# Mutations in a minibinder against a Paenibacillus NUDIX hydrolase

The binder covered the N-terminal β-strand of a Paenibacillus NUDIX hydrolase, along with the adjacent sheet face and nearby loops. In the 70-residue starting design, strand 3 paired with that target strand through backbone hydrogen bonds, while helix 2 lay against the sheet. All structures and binding effects here came from a model, and none was measured.

Target sequence: MTVKHESLHKTKWVELMQRTSEEHGTYIYIREPWLLNGKAVSVLPYRRDESGYVQFLLRGEMADSPVFGTVKGGMDKEGETPRQCAVRELLEEVGYTADEVNLIALGMARTSKLNTTKMYLFAVDVTNLPYEEPKGDGTANEANAYCQWVSEADAIGYEDPVIHTTMLRLYNWTNQQEGE

Starting binder sequence: DLKDVEEELKREGIDAKISAKRKGGVLFVTVIVGKDVPFNPEVEFDIVFALLQRYPEEFNITIIITFERD

Computed backbone of the complex, before any changes:
């Protein structure tokens, strides 16, 4: 089988591609050329309150408007695994120190049929993990102003679908552990 | 000289032998896929991205890939 992959337009961050094959014709897709092998990670930190209810930590960022979602990062360091990337992003963006074994691996997802990036999903119970405000001298509290603890019920209402995909897989994973 | 790409793919579970010849702005690639590797779009795109990563910074690169079974 012979296929053609052609770059139609490339920036540092996004590349518009065209795939042509005899079987399927011509299709357009997007890749993120700054990512190693088109891979990214997503971390959903959670904690249990005194009553055992789960709260999720969402990180806000300013795009065209304020957007809250999971803690995301691109895999752009050679030799780094998805777990290592997730540990690093959790510390750098939020301030929790986790070991790789603390992370619950919840598989891979794609956020769009058009975007070929594979996003590896993780959740982590941070209830008893060490916390330090992210680096940024006198601005450490302001850095965390973009993080928000939300209830399970409120998390359902956020627009980032990676939150919901991760929550569902976490619930399934948890039930498997309790299903003895 | 694509041994580094073959090794990278093998670490990801893709056993393949790759040869390439460049002519102008086109990279002609032959990939011999191991008999135990399921051939699907995911494998194809993993190979394409490894090749694109190996030949960075070229504007409008075209890759023509012929896949063969070992």

Each variant was built on, and compared with, the best design up to that point, called the template. Mutations always refer to the binder.

## T62N

T62N, in strand 3, was predicted to weaken binding and was not kept. The threonine had rested against target K4, whereas the asparagine variant could not be placed reliably on the target. Threonine's β-branched side chain suits a strand, so losing it may have unsettled the pairing edge.

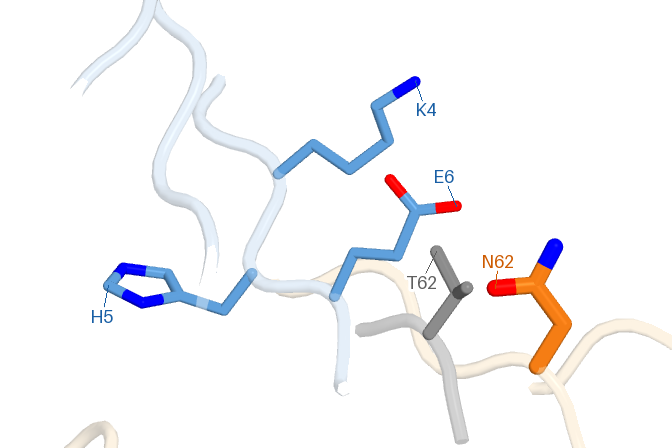
T62N laid onto the template's pose near target K4, H5 and E6, with the old side chain gray, the new one orange and target residues blue. Here and below, any dashes link polar atoms that lie close in one sampled model; the text follows the consensus of the predictions, so the two can differ.

## P41F

The calculation favored P41F, and this variant became the template. Proline at this position in helix 2 had made no lasting contact, but phenylalanine lay against target R19 and H24. An aromatic ring can stack on the flat groups of arginine and histidine, which probably accounted for the gain.

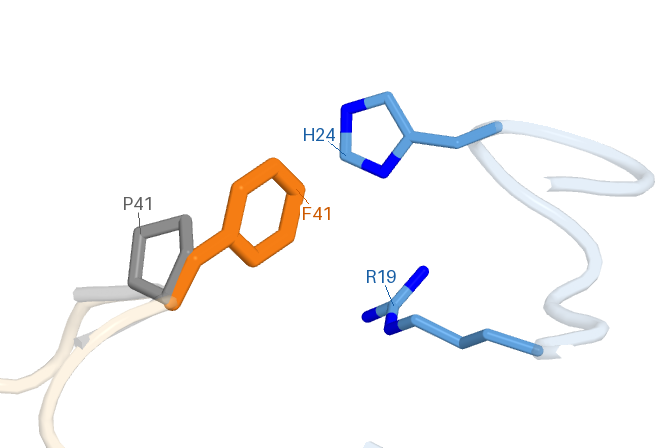
P41F beside target R19 and H24.

## E8D, I64L and I65T

Together, E8D, I64L and I65T left predicted binding about the same, so the template stood. In helix 1, the shorter D8 lost the hydrogen bond to target N37. In strand 3, L64 still touched target K4, and T65 kept the backbone pairing with target V3, which needs no particular side chain.

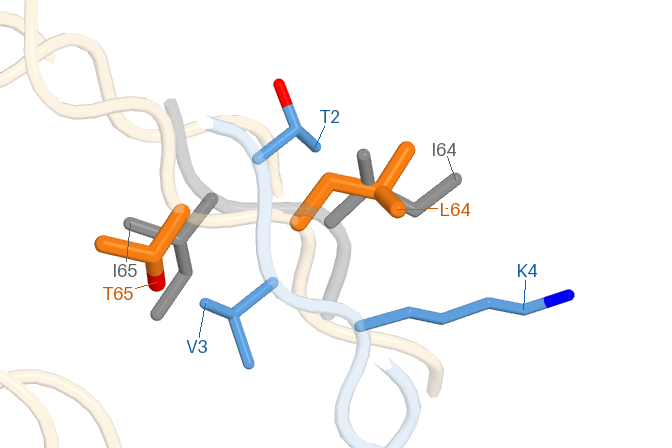
I64L and I65T opposite target T2, V3 and K4.

## E42D, Q53S and F59Y

The combination of E42D, Q53S and F59Y was expected to help, and all three were carried forward. In helix 2, D42 preserved the salt bridge to target K118, while S53 gave up glutamine's contacts with target L36 and N37. Loop residue 59 left target K10 and only grazed target S7. Binder L52 gained packing against target M17, but the changes were mostly losses and did not readily explain the improvement.

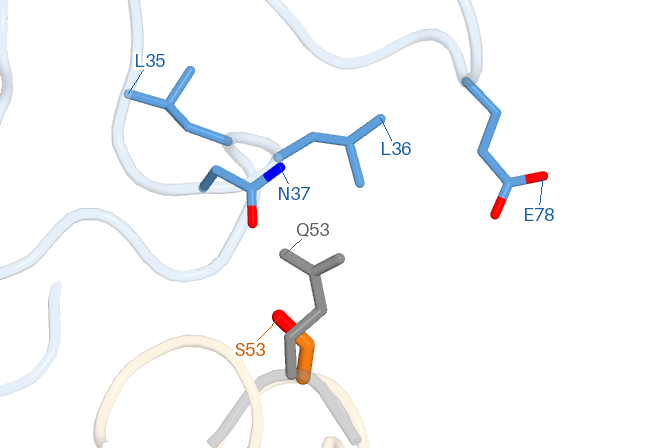
Q53S near target L35, L36, N37 and E78.

## F45R, P56N and Y59E

A variant with F45R, P56N and Y59E was predicted to weaken binding greatly and was dropped. F45, in helix 2, had nestled against target H5 and Y29; arginine instead brought a positive charge close to target K118. Loop residue N56 formed hydrogen bonds to target R31 and the P33 backbone, and E59 merely brushed target K12. The binder shifted, losing its salt bridge to target K118 and its pairing with target S7. Charge repulsion and lost aromatic packing were plausible causes.

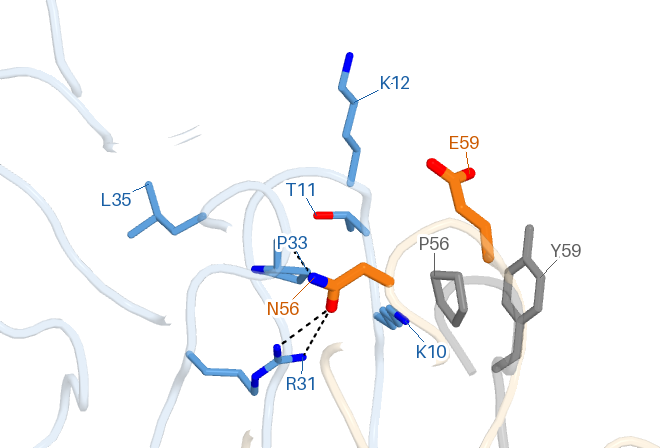
P56N and Y59E with target K10, K12, R31 and P33.

## F49Q, P56N and Y59E

Combining F49Q, P56N and Y59E was predicted to strengthen binding, giving a new template. In helix 2, F49 had leaned on target R31; glutamine hydrogen-bonded to target R31 and T116 and fitted against N37 and G38. N56 kept proline's backbone bond to target K10 and added bonds to target R31 and the backbone of P33 and L35. E59 made little contact.

Amides both donate and accept hydrogen bonds, which seemed to suit this polar patch. Because the preceding variant shared P56N and Y59E, the contrast pointed to F45R as harmful, F49Q as helpful, or both.

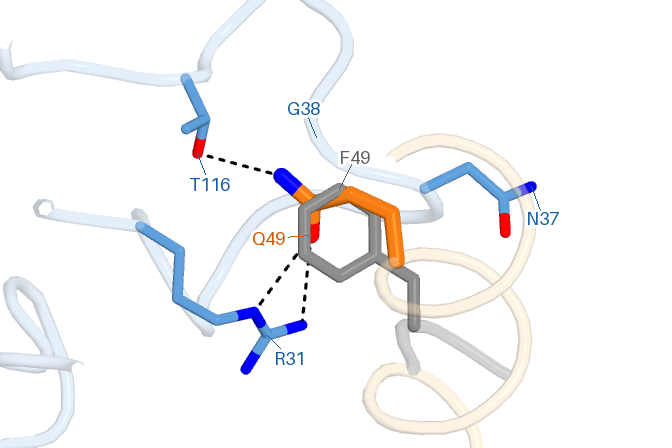
F49Q among target R31, N37, G38 and T116.

## Q49N

Q49N was disfavored by the calculation, and glutamine stayed. Asparagine reached the same target partners, R31, T116, N37 and G38, so the local contacts offered no clear explanation. The shorter side chain may have reached them with poorer geometry. Farther along helix 2, Y55 lost its backbone bond to target K10.

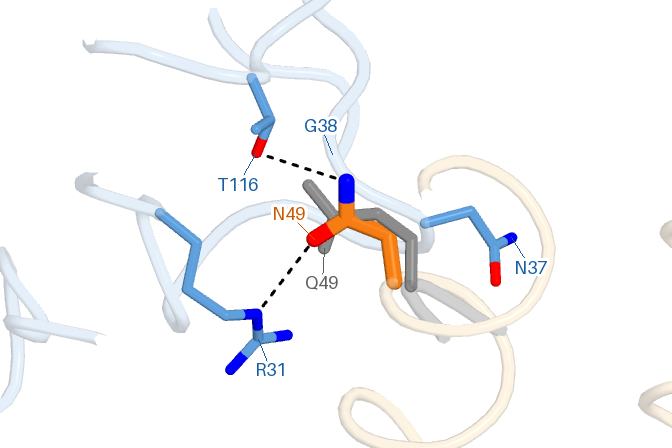
Q49N with target R31, N37, G38 and T116.

## E8M, F41P and N56I

E8M, F41P and N56I were jointly expected to hurt and were discarded. M8 lost the bond to target N37, and P41 gave up the packing on target R19 and H24. I56 traded asparagine's hydrogen bonds for contact with target W34. The strand pairing also slipped by two residues, putting binder I65 opposite target H5 and binder F67 opposite target V3. The blame could not be assigned to one mutation.

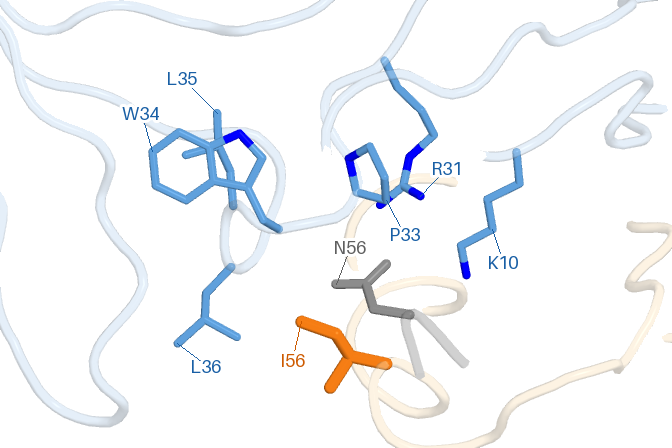
N56I near target K10, R31, P33 and W34.

## N56Q, I61V and I63Y

The calculation disfavored the set N56Q, I61V and I63Y, leaving the template unchanged. The longer Q56 bonded to target K10 but no longer to R31, P33 or L35. In strand 3, V61 lost its pairing with target S7, and Y63 took over that partner in place of target H5 while also bonding to target E15. Either the lost loop bonds or the altered strand register could have been responsible.

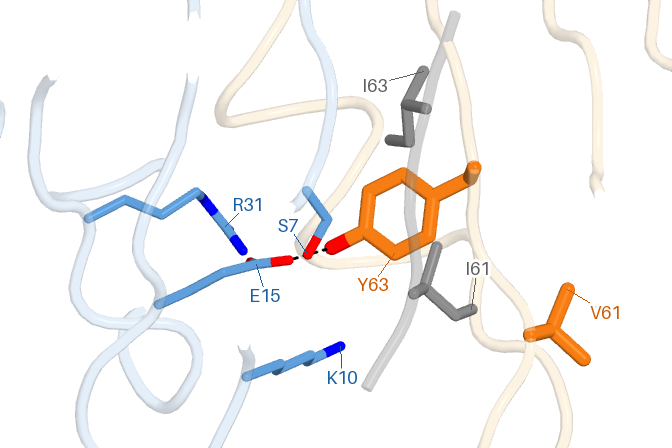
I61V and I63Y near target S7, K10, E15 and R31, with the old binder laid onto the new pose.

## D46E, Y55E and I65L

With D46E, Y55E and I65L, computed binding hardly moved, and none was adopted. In helix 2, E46 kept the salt bridge to target K118 and added one to K39, while L65 in strand 3 added packing on target V3. However, E55 lost its hold on target K10, and binder N56 lost bonds to target K10, R31 and P33. Gains and losses may have canceled.

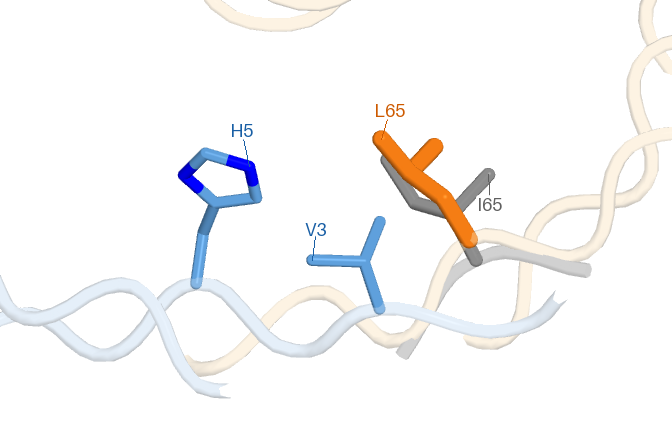
I65L beside target V3 and H5.

## E44F, Y55I and I64M

Introducing E44F, Y55I and I64M was expected to hurt severely, and the variant was set aside. No dependable binding arrangement emerged, so only the old contacts offered clues. In helix 2, E44 had hydrogen-bonded to target H5 and formed a salt bridge with target R19, roles phenylalanine cannot fill. That loss was a likely contributor, although Y55 and I64 had also contacted the target, at K10 and K4 respectively.

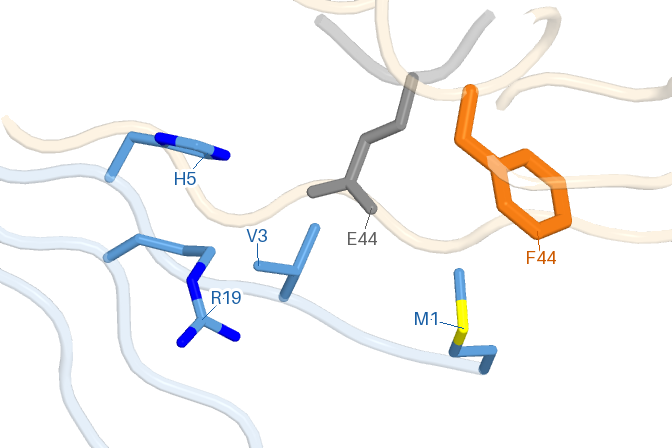
E44F with target M1, V3, H5 and R19.

## E8M, Q49N and N56I

The trio E8M, Q49N and N56I was strongly disfavored by the calculation and went no further. M8 again lost target N37, and N49 kept its bond to target R31 but not to T116. I56 only skimmed target K10, P33 and W34, and the strand register slipped again. Disturbing positions 49 and 56 together may have been especially costly because both had engaged target R31.

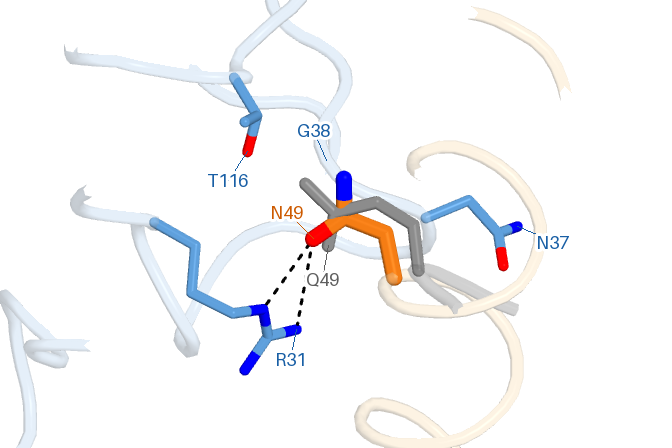
Q49N in this variant, with target R31, N37, G38 and T116.

## N60L, I65F and F67W

N60L, I65F and F67W were predicted to weaken binding sharply, so the template was retained. Loop residue N60 had hydrogen-bonded to target S7, while I65 and F67 had paired with target V3 and M1. The model found no trustworthy placement for the variant. Removing the amide or crowding the strand with larger rings might have been the cause.

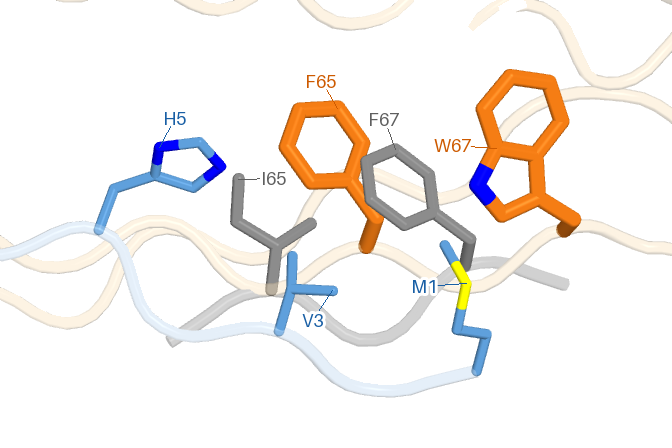
I65F and F67W laid onto the template's pose beside target M1, V3 and H5.

## N56Y

On its own, N56Y was expected to hurt, and asparagine was kept. Tyrosine lay against target P33 and W34 but made none of the former hydrogen bonds, and the strand pairing slid out of register. As with isoleucine and glutamine here, the result suggested that the site suited a short amide able to reach both target R31 and the loop backbone.

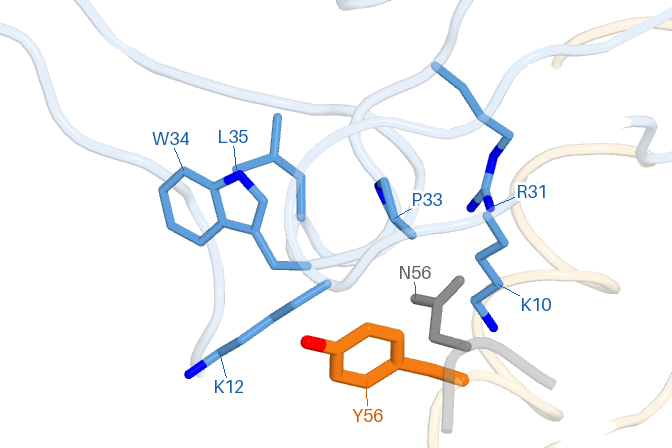
N56Y near target K10, R31, P33, W34 and L35.

## S53R

The calculation disfavored S53R, which was not carried forward. In this template, serine hydrogen-bonded to the backbone of target N37. Arginine instead reached target L36 and formed a salt bridge with target E78, but binder F41 and F45 lost their packing on target R19, and F45 also left target H5. The new charge pair apparently did not compensate for a less well-seated helix 2.

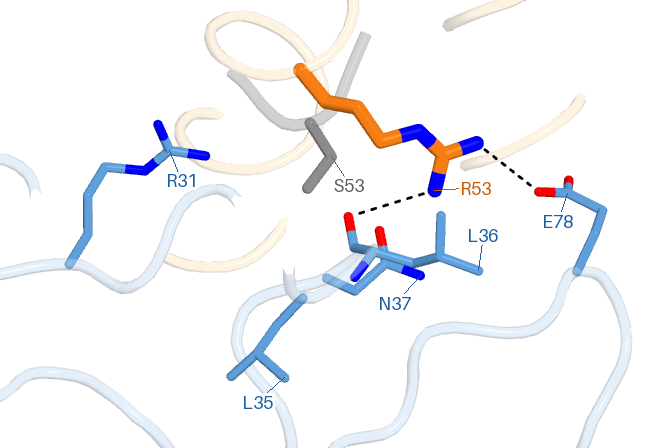
S53R with target L36, N37 and E78.

## T62R

T62R was predicted to weaken binding, so threonine remained. It had packed against target K4 and E6, whereas arginine formed a salt bridge with E6. The pairing shifted, moving binder I63 from target H5 to S7. Together with T62N, this suggested that a compact, β-branched residue here helped keep strand 3 aligned.

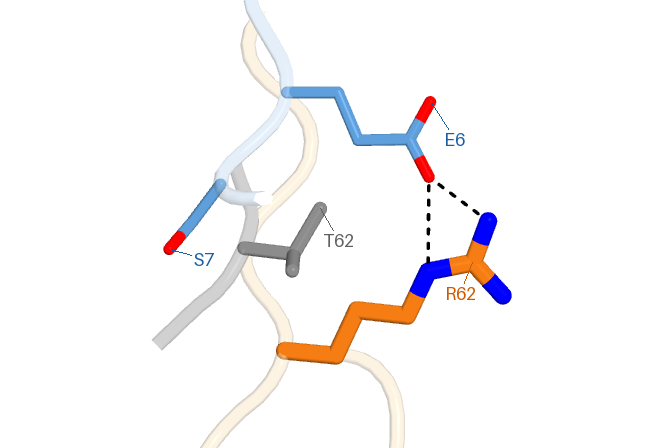
T62R near target E6 and S7, with the old binder laid onto the new pose.

## E8N

E8N made no appreciable difference to predicted binding and was not adopted. Asparagine lost the hydrogen bond to target N37 and came only into glancing contact with target E78. Consistent with the variant containing E8D, this bond from helix 1 appeared dispensable.

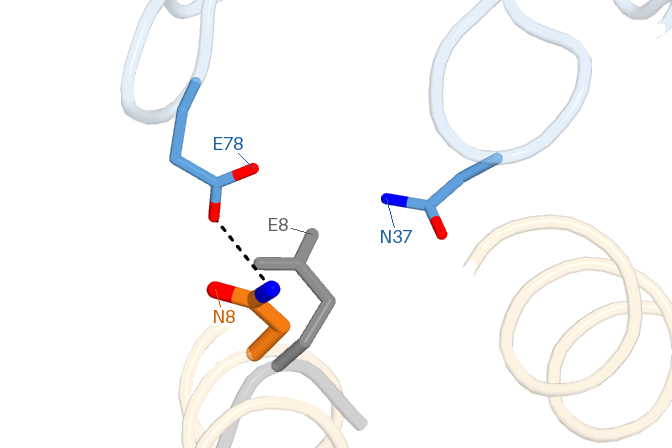
E8N with target N37 and E78.

## The final design

The best design was the template established by F49Q, P56N and Y59E. Relative to the start it carried P41F, E42D, F49Q, Q53S, P56N and F59E. It was predicted to bind far better than the starting design, with a confidently modelled interface.

Final binder sequence: DLKDVEEELKREGIDAKISAKRKGGVLFVTVIVGKDVPFNFDVEFDIVQALLSRYNEEENITIIITFERD

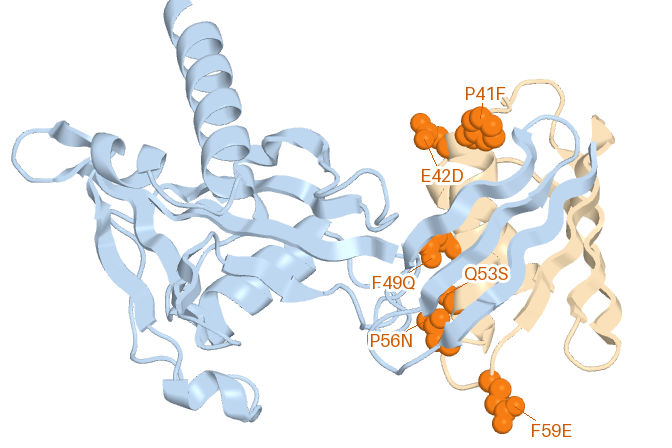
The final complex, with the target pale blue, the binder pale orange and side chains that differ from the start as orange spheres.

## What the predictions favored

The predictions favored a binder strand held in register, with I61, I63, I65 and F67 paired to target S7, H5, V3 and M1, and threonine at binder position 62. On helix 2, they favored aromatic rings at 41 and 45 against target H5, R19, H24 and Y29. The best design also retained acidic residues at 44 and 46, facing target R19 and K118. Around target R31, amides of matching length were preferred, glutamine at binder position 49 and asparagine at 56, with a small serine nearby at 53.

Binder position 8 tolerated other polar residues, and 64 and 65 accepted modest substitutions. The changes to avoid were arginine at 53 or 62, asparagine at 49 or 62, and larger or hydrophobic residues at 56. Evidence from combined mutations also argued against a positive charge at 45, loss of the acid at 44, and larger rings on strand 3. New salt bridges did not pay off in the model when they came at the expense of strand register or helix packing.